Q: The target is a FeoA-like domain-containing protein from Thermoprotei, and the binder is a nanobody. How does the starting design sit?
Target sequence: MIPLSTAQEGSLVRVVNVMSGKGLMLRLAELGITPGSIVRVVKVFGSGPILLDVKGSRIAIGRGAAMKIFVEVIGGER
Starting nanobody: QVQLVESGGGLVQAGDSLRLSCAASGLTYLIRSMGWFRQAPGREREFVASITRSGRTYYGTDSVKGRFAISRDNAKNTMYLQMNSLKPEDTAVYYCAADVVFSETNSKIYWGQGTQVTVSS

Backbone model:
Amino acid sequence: MIPLSTAQEGSLVRVVNVMSGKGLMLRLAELGITPGSIVRVVKVFGSGPILLDVKGSRIAIGRGAAMKIFVEVIGGER
Amino acid sequence: QVQLVESGGGLVQAGDSLRLSCAASGLTYLIRSMGWFRQAPGREREFVASITRSGRTYYGTDSVKGRFAISRDNAKNTMYLQMNSLKPEDTAVYYCAADVVFSETNSKIYWGQGTQVTVSS
Repeated sequence: MIPLSTAQEGSLVRVVNVMSGKGLMLRLAELGITPGSIVRVVKVFGSGPILLDVKGSRIAIGRGAAMKIFVEVIGGER
Repeated sequence: QVQLVESGGGLVQAGDSLRLSCAASGLTYLIRSMGWFRQAPGREREFVASITRSGRTYYGTDSVKGRFAISRDNAKNTMYLQMNSLKPEDTAVYYCAADVVFSETNSKIYWGQGTQVTVSS
């Protein structure tokens, strides 16, 4: 497992756990980011946000939140 | 149902090396991956490195990559972190973690109690 902030651009990942307070966890769940969810890392903007594809929707996640989302890489790594 | 015990922490000088060990017991066949995290006083817990069952490795920051090396001995159910060229900013409690999978939608992260690493200048 790795933090989402560590995942390579283009990676396909499965969410394992979200290690945050209840507020961030609920906001992520509303965006479809929960344990078991499949997410694609579309674009990584250096030290900026990370653009995700979650069930066809494009969602930008800040680095702080991405550090708290733990994933398993299941494909798409170079 | 999985127990993790860290060892190998201590007080060292800047530039020294140290090897951490994490022994896993219990339902170890359910472990998908293992990793190291660290937490310095007043800071959030930080990802250091992880290793999958097949031996694929991941590292956190660029300052850790190239200095630290994670490895696994499957026969002993033990993971290691070789830490080289240690710096005062590496001072932290180091935690072992295991990703334990019960089903496709049911997994848990188990944590060790931590081992203190202190690097003096």

A: All structures and outcomes here are computed predictions, with nothing measured in an assay. Numbering runs sequentially along each chain, without an antibody scheme.

The nanobody gathers around the target's N-terminus. Its Ser33 and Ser50 hydrogen-bond to the backbone of target Met1, while Phe37 and Ile109 lie against that residue. Framework Phe47 covers target Ile2 and Pro3, and Trp111 meets target Met19. Binder Arg32 and Arg56 form salt bridges with target Glu72 and Glu77, respectively, and binder Tyr58 rests beside Glu77.

Q: In the first round, does the Ile109Val variant lose predicted affinity for the target?

A: Yes, a great deal. Binder Ile109, in CDR3, rests on target Met1 and Asn17, and with valine the nanobody has no reliable placement. Valine is just a methyl group shorter, so this spot may need isoleucine's reach. The starting design remains the running best.

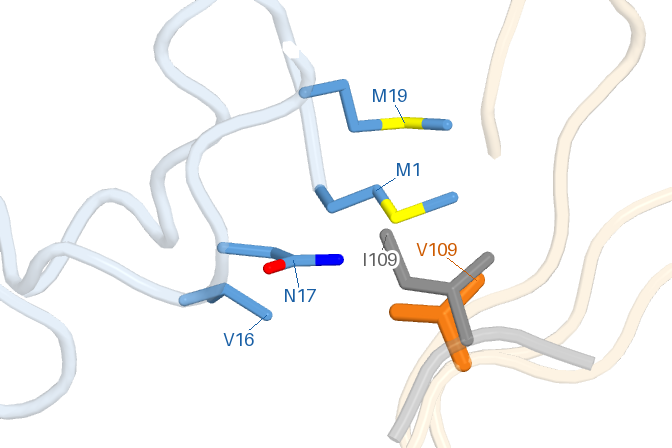
Ile109Val overlaid on the earlier pose near target Met1, Val16, Asn17 and Met19, with the old side chain gray, the new one orange and target residues blue. Dashes in these pictures mark polar contacts in a single prediction; the text counts only contacts that most of the models share.

Q: Does Tyr58Val give the target a stronger predicted partner than the running best?

A: No, a far weaker one. In CDR2, Tyr58 lies against target Ile2, Val73 and Glu77 and hydrogen-bonds to Glu77. The variant's position is uncertain, plausibly because valine has neither the broad ring nor the hydroxyl.

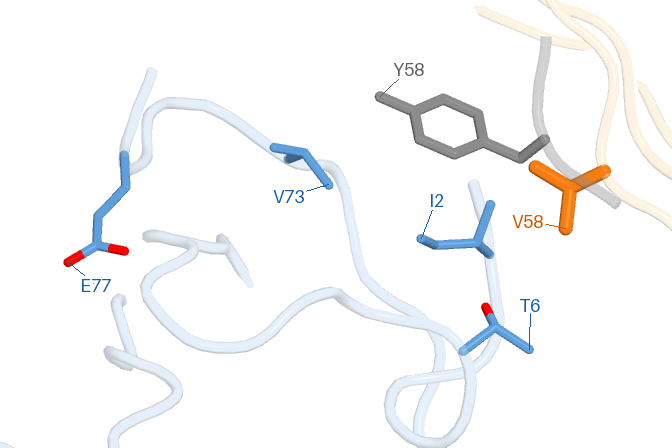
Tyr58Val beside target Ile2, Thr6, Val73 and Glu77.

Q: Rate Ser33Thr/Tyr58Trp as a modification to predicted binding.

A: Very harmful, most likely, and no dependable pose emerges. Threonine adds a methyl where CDR1's Ser33 bonds to the target's Met1 backbone, and tryptophan replaces Tyr58 with a larger ring lacking the hydroxyl. Either could spoil a close fit.

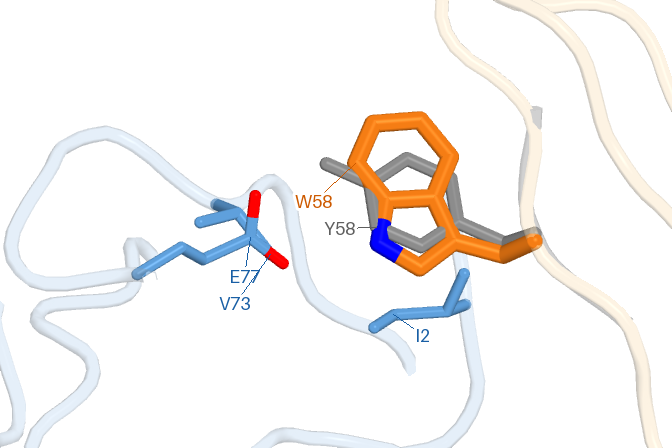
Tyr58Trp overlaid on the earlier pose near target Ile2, Val73 and Glu77.

Q: Tighter or looser predicted binding after Arg32Tyr/Asp99Phe/Ile109Trp?

A: Much looser, with no settled orientation. CDR1 gives up Arg32's salt bridge to target Glu72. In CDR3, large rings replace both Asp99, which only grazes target Met1 and Val16, and neighbouring contact Ile109. Lost charge and crowding are both possible causes.

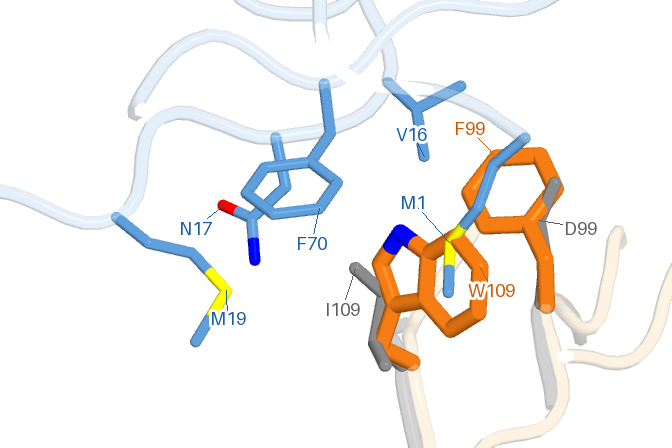
Ile109Trp and Asp99Phe overlaid on the earlier pose near target Met1, Val16, Asn17, Met19 and Phe70.

Q: Is predicted binding impaired by Arg32Gly/Tyr58Trp/Tyr59Glu?

A: Yes, severely, and the pose becomes unreliable. Glycine cannot pair with target Glu72, and tryptophan alters the ring beside target Glu77. CDR2's Tyr59, which merely brushes target Thr6, also becomes an acid. The blame cannot be divided among them.

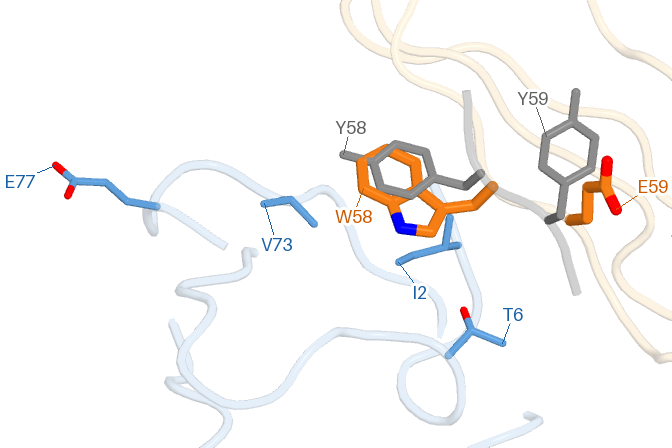
Tyr58Trp and Tyr59Glu beside target Ile2, Thr6, Val73 and Glu77.

Q: Does the Arg32Leu/Arg56Ser variant lose predicted affinity?

A: Yes, heavily. These arginines, in CDR1 and CDR2, pair with target Glu72 and Glu77, and neither replacement is charged. Removing Arg32 should ease repulsion from nearby target Arg14, but the lost salt bridges apparently matter more, as no credible arrangement remains.

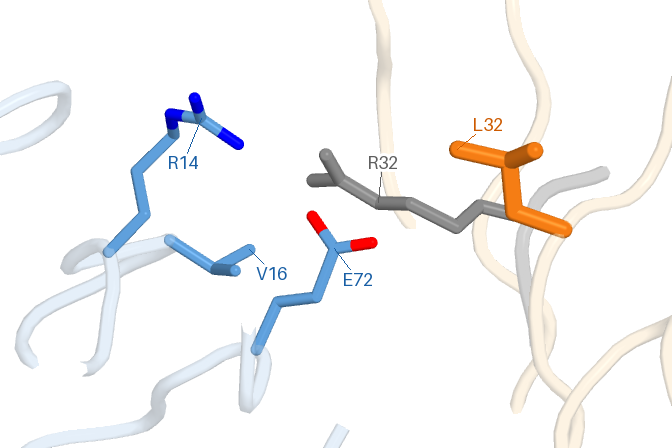
Arg32Leu overlaid on the earlier pose near target Arg14, Val16 and Glu72.

Q: Does Val101Arg make a stronger predicted partner than the running best?

A: Yes, a stronger one, and it becomes the running best. Val101, in CDR3, has no consistent contact with the target. Arginine reaches Glu72 to form a salt bridge and lies along target Arg14, despite their like charges. The acid probably offsets that repulsion.

Elsewhere, binder Asp99 settles against target Met1 and binder Ile109 against target Phe70. Arg32 keeps its salt bridge to Glu72, though it no longer presses against it.

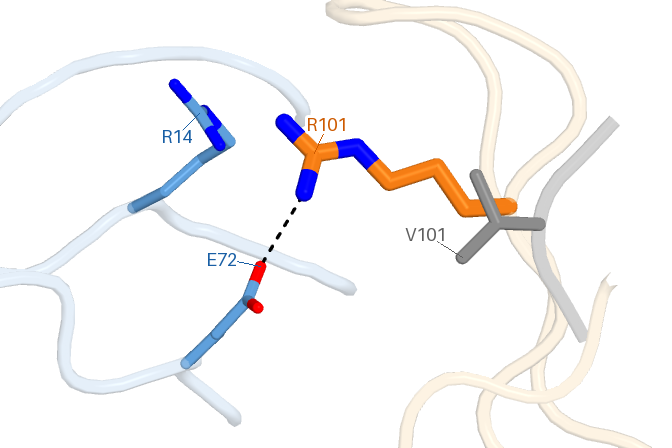
Val101Arg beside target Arg14 and Glu72.

Q: With Arg101 carried forward, rate Ser33Asp/Tyr58Gln for predicted binding.

A: Very harmful, most likely. Aspartate brings a charge to Ser33's backbone bond with target Met1. Glutamine can hydrogen-bond, but offers target Ile2 and Val73 no ring. Either loss of fit might explain why the nanobody cannot be placed with confidence.

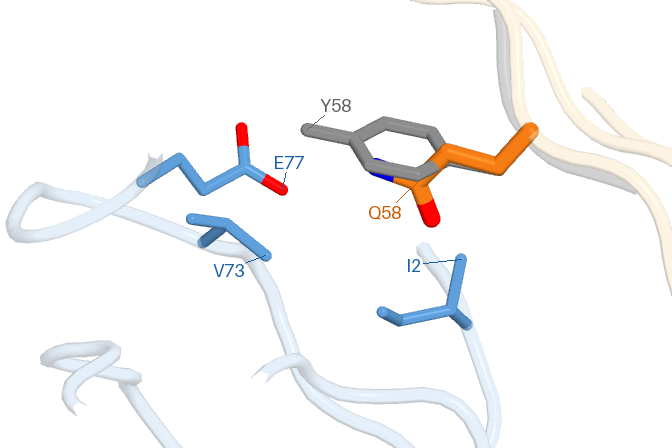
Tyr58Gln overlaid on the earlier pose near target Ile2, Val73 and Glu77.

Q: Tighter or looser predicted binding after Arg32Ser?

A: Far looser, without a trustworthy pose. Serine is too short and uncharged to keep the salt bridge to target Glu72. This mutation comes alone, so it suggests that binder Arg101 cannot stand in for Arg32, although both meet the same acid.

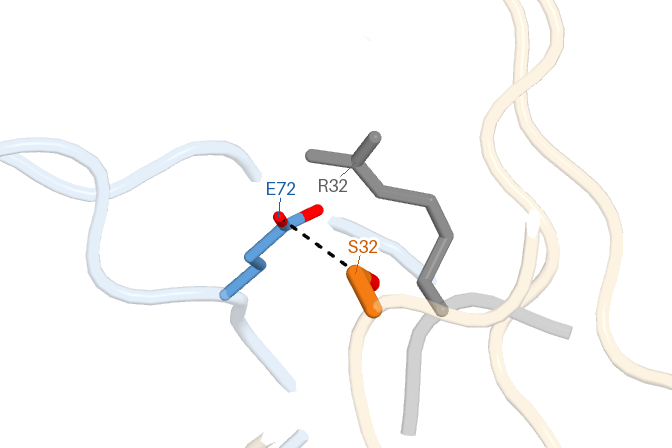
Arg32Ser beside target Glu72.

Q: Is predicted binding impaired by Arg101Ile?

A: Yes, greatly. Isoleucine cannot replace arginine's salt bridge to target Glu72, and the placement turns uncertain. That fits a preference for positive charge here, but the contacts don't explain so large a drop, since the starting design docks with valine.

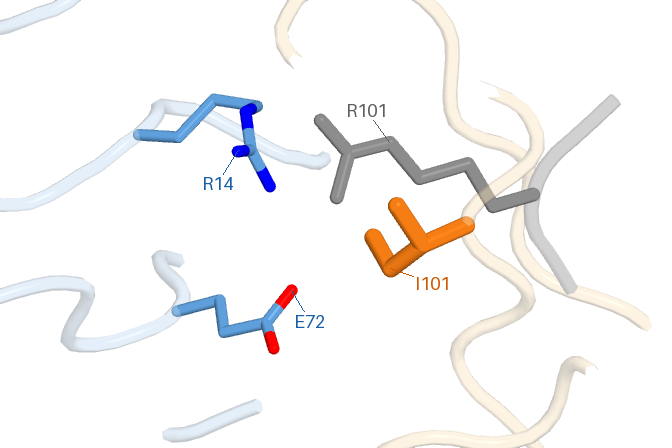
Arg101Ile beside target Arg14 and Glu72.

Q: Does the Arg56Ser variant lose predicted affinity?

A: Yes, a lot. Serine removes the CDR2 salt bridge to target Glu77, and no firm pose survives. With nothing else changed, this implies that binder Tyr58's hydrogen bond to the same acid is not enough by itself.

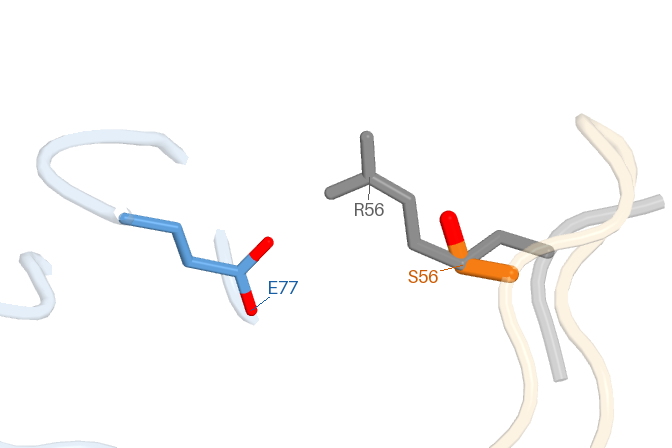
Arg56Ser beside target Glu77.

Q: Does Ser107Phe give the target a stronger predicted partner?

A: No, a roughly equivalent one. Ser107, in CDR3, hydrogen-bonds to the backbone of target Val16. Phenylalanine instead spreads over target Arg14, Val16, Pro35 and Gly36, while binder Arg101 loses its salt bridge to Glu72. The added surface seems to balance the lost polar bonds, and the running best keeps serine.

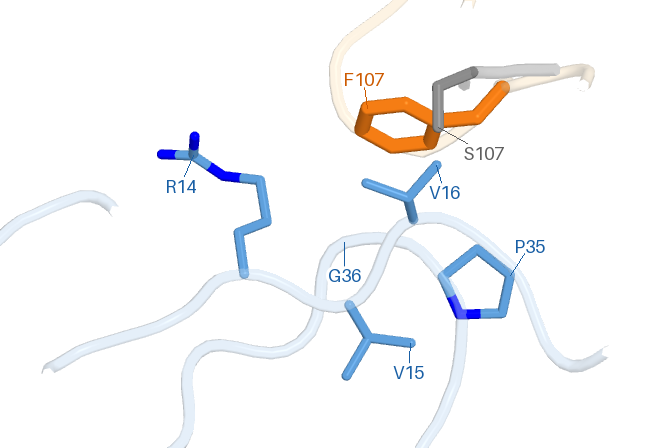
Ser107Phe beside target Arg14, Val15, Val16, Pro35 and Gly36.

Q: Rate Tyr58Phe/Asp99Gly/Arg101Asn for predicted binding.

A: Very harmful, most likely, with the docking left unresolved. Phenylalanine keeps the ring at 58 but lacks the hydroxyl for target Glu77. Glycine removes the side chain resting on target Met1 and Val16, and asparagine has no charge for Glu72. The hydroxyl's own worth cannot be separated out.

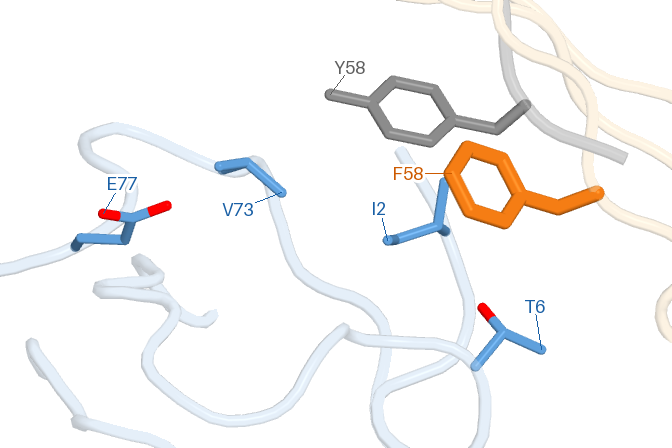
Tyr58Phe beside target Ile2, Thr6, Val73 and Glu77.

Q: Tighter or looser predicted binding after Arg32Leu/Arg101Gly/Glu104Ile?

A: Much looser, and the pose is in doubt. Both arginines that pair with target Glu72 disappear, which is probably sufficient cause. Little can therefore be learned about CDR3's Glu104, which only skims target Arg14 and Gly36.

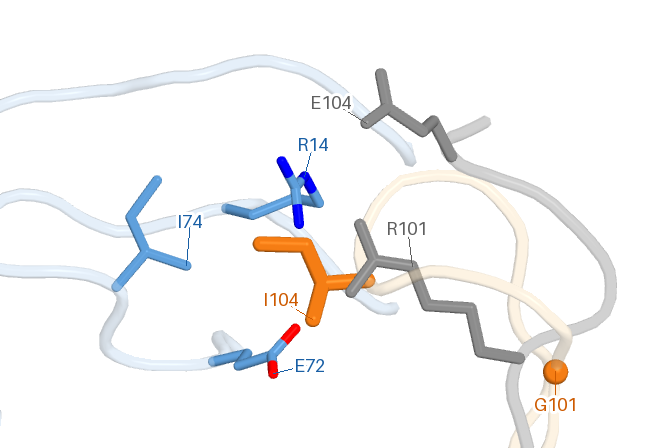
Glu104Ile and Arg101Gly overlaid on the earlier pose near target Arg14, Glu72 and Ile74.

Q: Is predicted binding impaired by Phe102Tyr/Ile109Phe?

A: Not at all; it's enhanced, and this pair joins Arg101 in the running best. Ile109 touches target Met1, Asn17 and Phe70, and phenylalanine extends that coverage to Val16 and Met19. Binder Phe47 also gains target Phe70, and Ser50 closes against Met1, while Phe37 loses Met1.

Position 102, in CDR3, makes no lasting contact with either side chain. The flat ring on a largely hydrophobic patch is the likelier explanation, though neither mutation is tested alone.

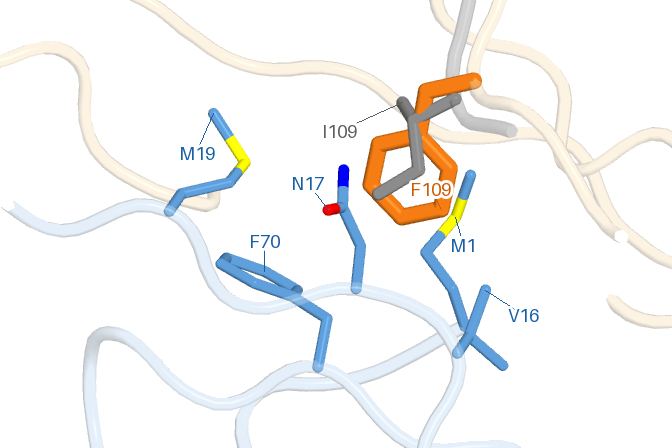
Ile109Phe beside target Met1, Val16, Asn17, Met19 and Phe70.

Q: Does the Ala97Leu/Ala98Val/Phe109Trp variant lose predicted affinity?

A: Yes, sharply, and no convincing pose remains. Both CDR3 alanines sit at the fringe of target Met1, and Phe109 already covers it. Enlarging all three may overfill the space or distort the loop, but no single culprit can be named.

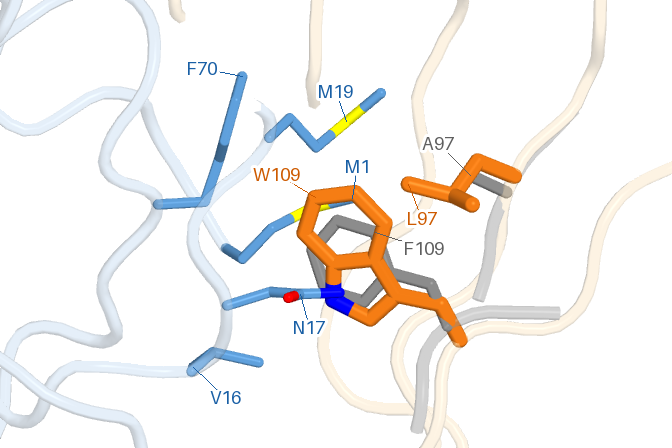
Phe109Trp and Ala97Leu beside target Met1, Val16, Asn17, Met19 and Phe70.

Q: Does Asp99Leu/Glu104Ala/Phe109Ile make a stronger predicted partner than the running best?

A: Yes, a stronger one, and all three mutations are kept. Leu99 retains aspartate's contacts with target Met1 and Val16 and also reaches Glu72. Ala104 makes a backbone hydrogen bond with target Arg14, which Glu104 hardly reaches. The restored Ile109 covers less than phenylalanine, just Met1 and Val16. Binder Phe37 regains Met1, while the added contacts of Phe47 and Ser50 go.

Leucine plausibly suits its hydrophobic neighbours better than an acid does, and shedding negative charge near Glu72 may help. The individual shares are unknown.

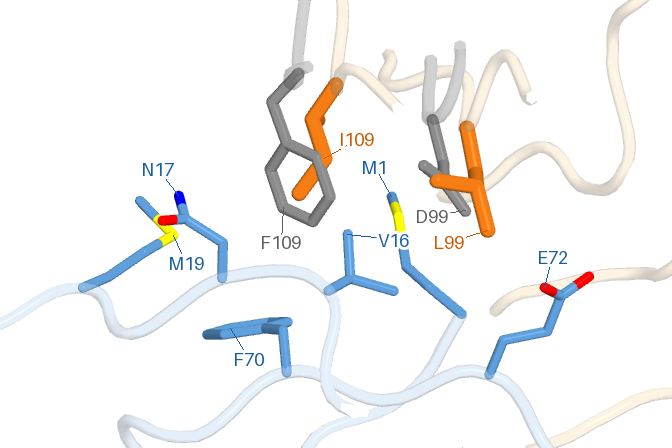
Phe109Ile and Asp99Leu beside target Met1, Val16, Asn17, Met19, Phe70 and Glu72.

Q: Which design is best overall?

A: The one carrying Asp99Leu/Val101Arg/Phe102Tyr/Glu104Ala, all in CDR3. It is predicted to bind far better than the start, with a confidently modelled interface.
Final nanobody: QVQLVESGGGLVQAGDSLRLSCAASGLTYLIRSMGWFRQAPGREREFVASITRSGRTYYGTDSVKGRFAISRDNAKNTMYLQMNSLKPEDTAVYYCAALVRYSATNSKIYWGQGTQVTVSS

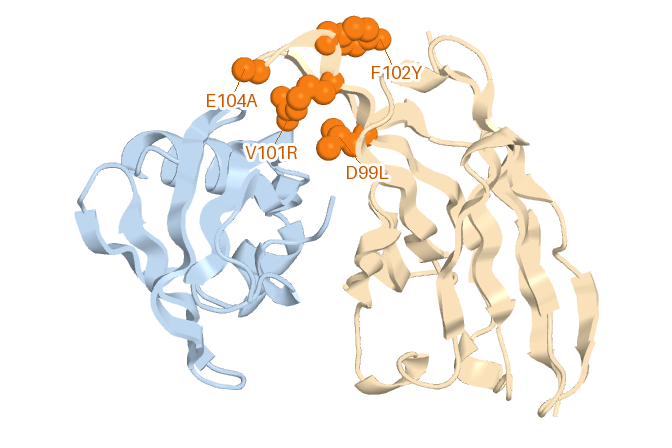
The whole final complex, with the target pale blue, the binder pale orange and side chains that differ from the start as orange spheres.

Q: What does this target want from a binder?

A: The predictions favor positive charge opposite its acids: binder Arg32 and Arg101 for Glu72, and Arg56 for Glu77. They also favor Tyr58, whose ring meets target Ile2 and Val73 while it hydrogen-bonds to Glu77. Replacing any of these four alone carries a large predicted cost.

Around target Met1, they favor hydrophobic side chains of suitable size: isoleucine or phenylalanine at binder 109 and, less certainly, leucine at 99. The best design also keeps Ser33 and Ser50 for the Met1 backbone, and framework Phe37, Phe47 and Trp111 against the surrounding nonpolar surface. Ala104 and Tyr102 belong to improved designs without being tested separately.

The predictions disfavor neutralizing those arginines or shrinking position 58 or 109 to valine. Tryptophan at either position, replacement of Ser33 and added bulk at 97 and 98 also accompany weaker predicted binding, though only in combination with other mutations.